A binder for this site faced a mixed chemical problem: an exposed strand offered backbone hydrogen bonds, while the helices beside it placed nonpolar side chains among charged ones. The target was an acetyltransferase, a ribosomal protein N-acetylase from Verrucomicrobiota.

Target sequence: MPLATRSAASSSLRLRQWRDADLAPFTAMNADADVMRFFLKRLTHDESAALMQRFRDGIEQRGWGLWAVEVDGEFAGLAGLNEPAWETHFTPCVEIGWRFHKKFWGRGIAFAAASMAMTYARDTLRLPELVAFTTETNLCSRRLMERLGFSRNPHDDFPHPAVPENHPLRPHVLYRKRWE

Starting minibinder, 73 residues: MIRIDADSMTLEGGRYTLERRLRRGGSSRIVRIAFSERNLSKRGRMADILDEQAAAFAASDDEEDVDVDLDLD

Nothing was measured experimentally; all structures and binding effects were computational predictions. Each variant was compared with its parent, the best design up to that point.

With Leu18→Phe/Arg43→Ser in place, the binder was predicted to hold the target more tightly. On the binder's second strand, Leu18 had rested against target Thr119, and the larger ring also reached target Met116. In the binder's helix, serine removed a positive charge near target Arg122, while binder Arg20 gained a hydrogen bond to target Thr119. Better packing, less repulsion or both could have helped, and the pair was carried forward.

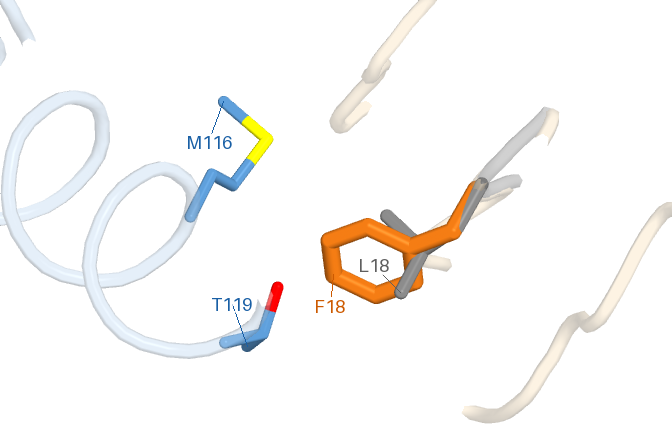
Leu18→Phe is shown with the old side chain in gray, the new one in orange, and target Met116 and Thr119 in blue. In every panel, a dashed line is a polar contact in that particular model; the description keeps to bonds found in a majority of the models.

For Ala6→Val/Ser8→Asp, the computed verdict was a severely impaired binder. On the binder's first strand, Ala6 had made a backbone hydrogen bond with target Gly63 and nestled against target Trp67 and Tyr120, while binder Ser8 hydrogen-bonded to target Arg14. The variant could not be placed reliably, leaving the cause unresolved, and it was dropped.

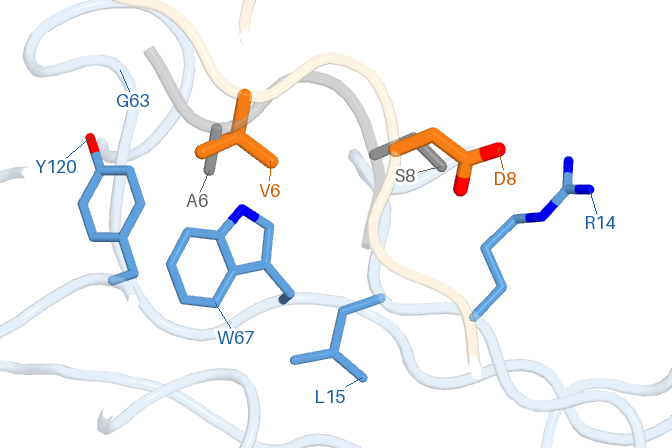
Ala6→Val/Ser8→Asp is shown with target Arg14, Gly63, Trp67 and Tyr120.

The bottom line on Asp5→Phe/Tyr16→Phe was improved predicted binding. Binder position 5, on the first strand, extended its contact from target Gly63 to Arg62, and the neighbouring binder Ala6 gained a backbone hydrogen bond to target Trp67. Binder position 16, on the second strand, shed its hydroxyl and stayed against target Met116. Either ring may have offered a better nonpolar fit, and both entered the parent.

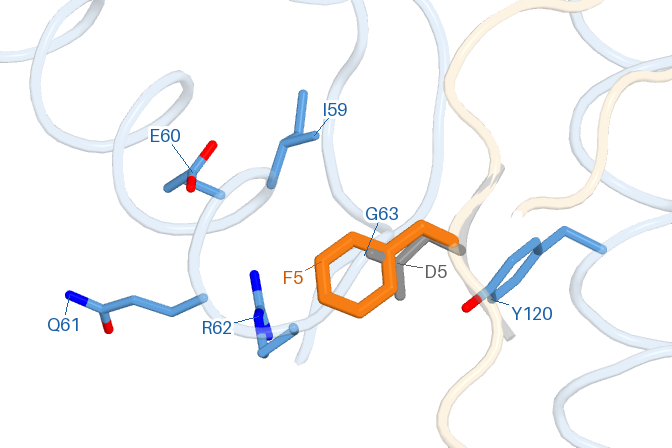
Asp5→Phe is shown with target Ile59 through Gly63 and Tyr120.

When the binder carried Ser8→Tyr/Ala47→Arg, its predicted affinity fell steeply. Binder Ser8 had bonded to target Arg14, and Ala47, in the binder's helix, had lain against target Asp123 and Arg126. No dependable pose emerged, so crowding or repulsion between arginines remained conjecture. The parent stood.

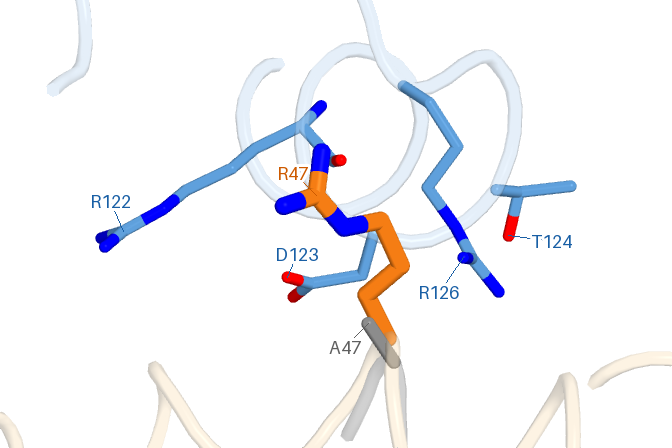
Ala47→Arg is shown near target Arg122, Asp123 and Arg126, with the variant laid onto the parent's pose.

The Asp7→Glu/Gly13→Val variant engaged the target far less strongly than the parent in the prediction, and was set aside. Binder Asp7, on the first strand, had only grazed target Leu15 through Gln17, and binder Gly13 had brushed target Ala9 and Ser11. Those slight contacts did not explain why the variant lacked a credible pose. Gly13 sat in a loop, which perhaps needed backbone angles that valine adopts poorly.

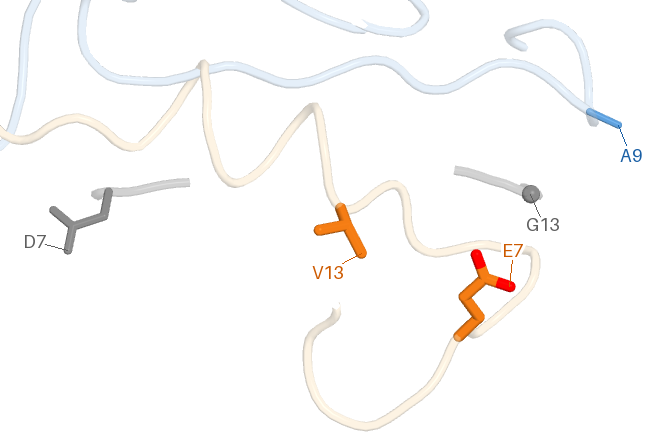
Asp7→Glu/Gly13→Val is shown with target Ala9, with the variant laid onto the parent's pose.

The Ala6→Trp/Phe18→Ile mutant was expected to bind less avidly than the parent, and was not kept. Binder Trp6 lay against target Gln17 and Gly63, and the backbone bonds to target Gly63 and Trp67 passed to binder Asp7, suggesting that the bulky ring had shifted the strand. Binder Arg3 and Ile4 lost their hydrogen bonds to the target. Binder position 18 moved from target Met116 and Thr119 to Tyr120 and Thr124.

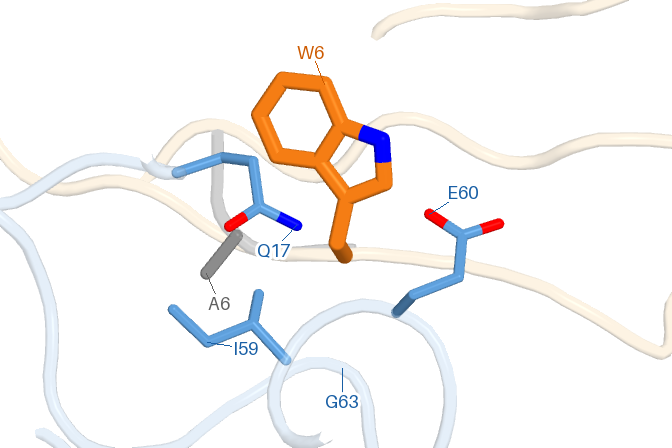
Ala6→Trp is shown with target Gln17, Ile59, Glu60 and Gly63, with the parent laid onto the new pose.

Once Gly44→Asn/Ala47→Arg was introduced, the binder was predicted to bind much more loosely. In its helix, Asn44 made a backbone hydrogen bond to target Arg126, where glycine had only skimmed target Arg122. Binder position 47 traded its backbone bond to target Arg126 for a bond to the backbone of target Thr124. Binder Arg3 and Ile4, however, lost their bonds to target Gln61 and Tyr120. Local gains may have come at the first strand's expense, and the parent was retained.

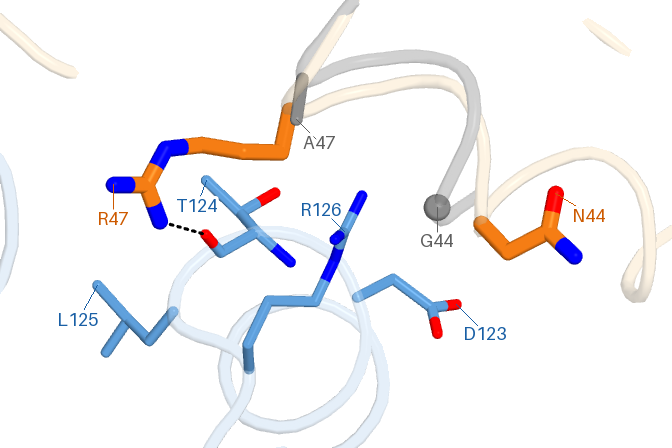
Gly44→Asn/Ala47→Arg is shown with target Asp123 through Arg126, with the parent laid onto the new pose.

The computed verdict on Phe5→Tyr/Ala47→Ser was a greatly impaired binder. Each replacement added just a hydroxyl. Binder Tyr5 kept contact with target Gly63 but lost Arg62, binder Ser47 stopped packing against target Arg126, and binder Arg20 lost its bond to target Thr119. Burying a hydroxyl without a new partner is costly, which might have mattered at either position. Neither was kept.

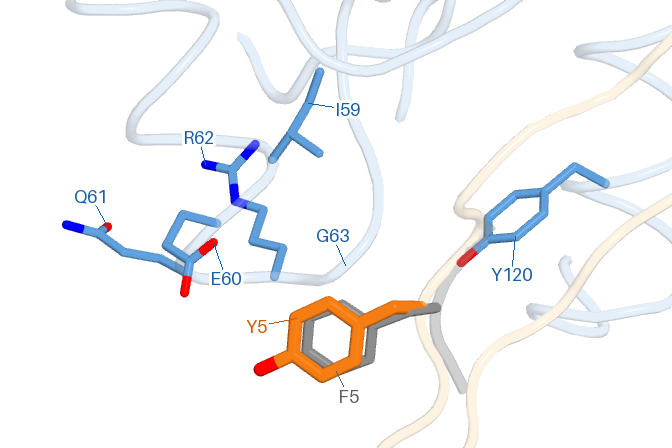
Phe5→Tyr is shown with target Ile59 through Gly63 and Tyr120.

For Phe18→Arg, the upshot was far poorer predicted binding. The binder's ring had covered target Met116 and Thr119, and with arginine there was no trustworthy pose. This lone replacement suggested that a charge was ill suited to that largely nonpolar patch, and Phe18 stayed.

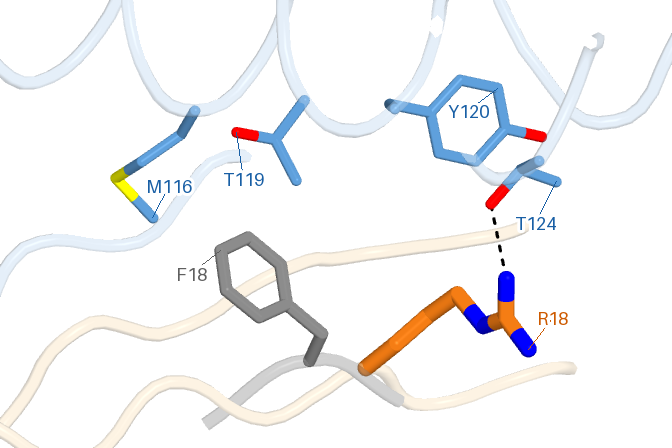
Phe18→Arg is shown with target Met116, Thr119, Tyr120 and Thr124.

When the binder carried Arg20→Phe, its predicted affinity rose sharply. On the binder's second strand, arginine had hydrogen-bonded to target Thr119 and leaned on Tyr120; phenylalanine gave up the bond and lay against target Tyr120 and Thr124. The binder's first strand adjusted too: Met9 reached target Tyr120, Phe5 exchanged target Arg62 for Glu60, and Ile4 released target Tyr120 and Thr124. Burying a ring against the target helix apparently outweighed the lost hydrogen bonds. This variant became the parent.

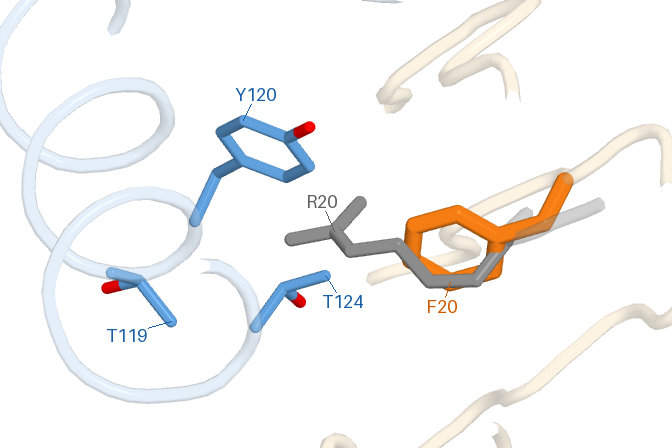
Arg20→Phe is shown with target Thr119, Tyr120 and Thr124.

The Met46→Leu/Ala47→Ser variant was modelled as engaging the target less strongly than the parent. In the binder's helix, Leu46 preserved the contact with target Asp123 and Ser47 added a hydrogen bond to target Arg126, but binder Met9 came away from target Met116. The local contacts gave no clear explanation, and the pair was dropped.

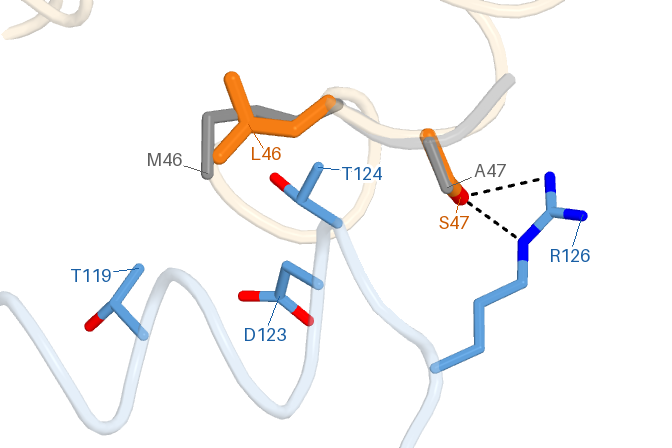
Met46→Leu/Ala47→Ser is shown with target Thr119, Asp123, Thr124 and Arg126.

The Ala6→Met mutant was expected to bind about as well as the parent. Methionine kept alanine's backbone bonds and its packing against target Trp67 and Tyr120, while binder Met9 picked up target Ala117. The site thus seemed to have room for a flexible, unbranched side chain, without rewarding it. Alanine remained.

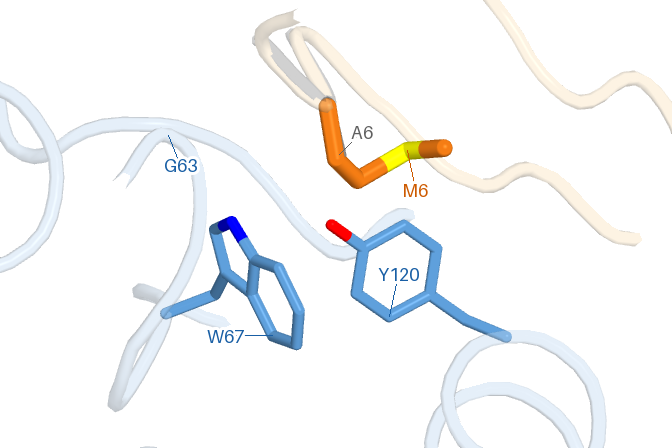
Ala6→Met is shown with target Gly63, Trp67 and Tyr120.

With Phe18→Gln in place, the binder was predicted to hold the target far more loosely. In this parent the ring sat against target Thr119 and Tyr120, whereas glutamine found no lasting contact. Binder Met9 also lost target Met116, and binder Phe20 and Leu50 lost target Thr124. The ring probably supported the packing around it, and it was retained.

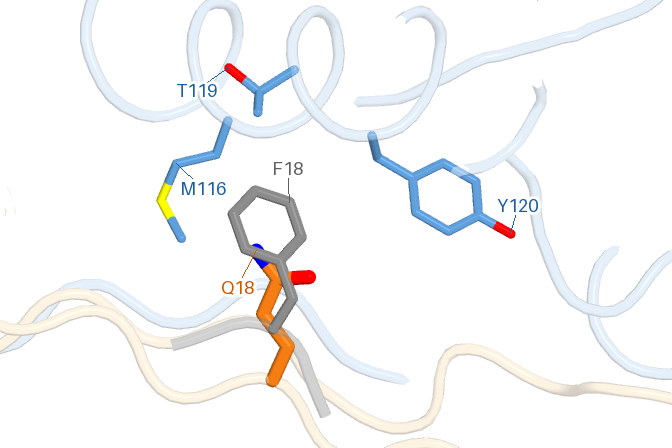
Phe18→Gln is shown with target Met116, Thr119 and Tyr120.

For Leu50→His, the predicted verdict was a badly impaired binder. Leucine, in the binder's helix, had touched target Thr124; histidine did too, and added a hydrogen bond. Other bonds formed along that helix, but binder Asp48 lost its salt bridge to target Arg126, binder Ala6 its bond to target Trp67, and binder Phe5 its contact with target Glu60. The new polar contacts seemingly could not repay those losses, so leucine stayed.

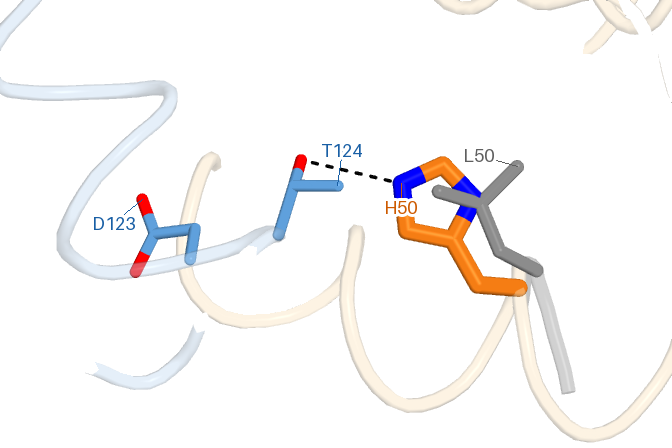
Leu50→His is shown with target Asp123 and Thr124.

The bottom line on Phe18→Val was poorer predicted binding. Valine made no persistent contact where the ring had met target Thr119 and Tyr120. Binder Phe16 gained target Thr119, but binder Ala6 and Leu50 lost packing against target Trp67 and Thr124, respectively. The penalty was milder than with glutamine, suggesting that both nonpolar character and reach mattered. The parent was unchanged.

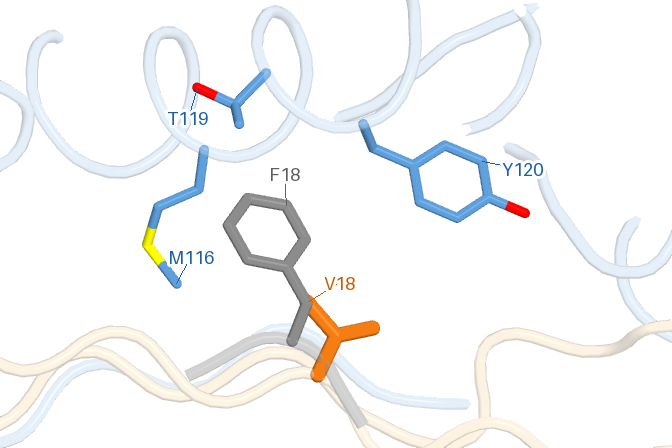
Phe18→Val is shown with target Met116, Thr119 and Tyr120.

When the binder carried Leu40→Lys/Asp48→Thr, its predicted affinity held about steady. In the binder's helix, position 40 hardly met target Thr119 with either side chain, while Thr48 gave up the salt bridge to target Arg126. That bridge may have been dispensable, perhaps because binder Asp51 also paired with the same arginine. The variant was not adopted.

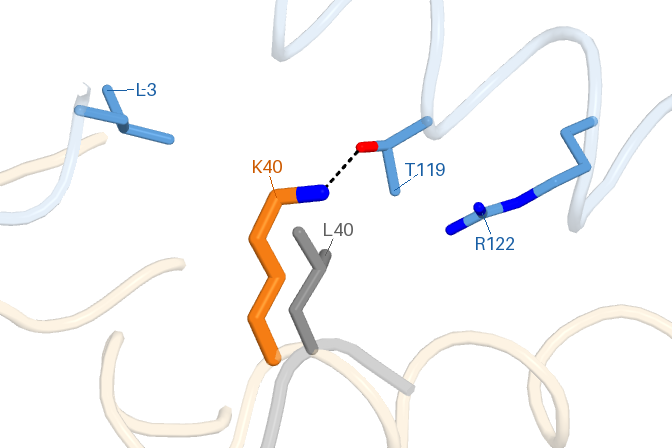
Leu40→Lys is shown with target Leu3, Thr119 and Arg122.

The best design overall carried Asp5→Phe/Tyr16→Phe/Leu18→Phe/Arg20→Phe/Arg43→Ser. It ranked far above the start in predicted binding, with a confidently modelled interface.

Final sequence: MIRIFADSMTLEGGRFTFEFRLRRGGSSRIVRIAFSERNLSKSGRMADILDEQAAAFAASDDEEDVDVDLDLD

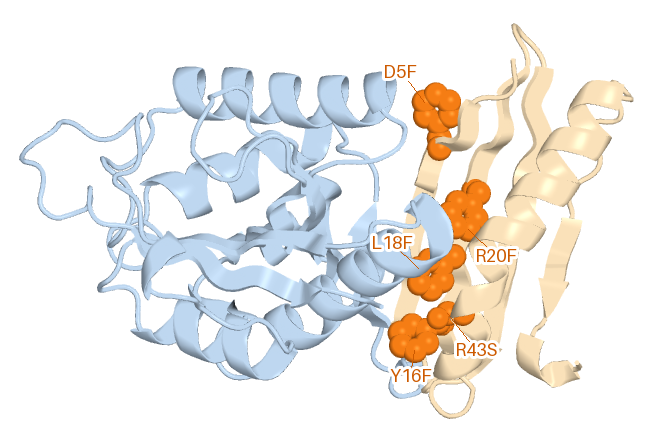
The final complex is shown with the target in pale blue, the binder in pale orange, and the side chains that differ from the start as orange spheres.

The predictions favored a binder whose first strand made backbone bonds from positions 6, 9 and 11 to target Gly63, Leu15 and Leu13, with alanine or methionine at position 6. They favored phenylalanines at binder positions 16, 18 and 20, covering target Met116, Thr119, Tyr120 and Thr124, with the firmest evidence at 18 and 20. Binder Phe5, Phe16 and Ser43 were supported only as members of pairs. In the binder's helix, the preferred arrangement set Leu50 against target Thr124, with a small Ala47 and an acidic side chain near target Arg126.

The predictions disfavored charged, polar or short side chains at binder position 18, and histidine at 50. Every variant that altered binder Ser8, Gly13 or Ala47, or put valine or tryptophan at position 6, also fared worse, although each carried a second replacement. Across the series, an added hydrogen bond was a poorer guide to predicted binding than nonpolar coverage of the target helix.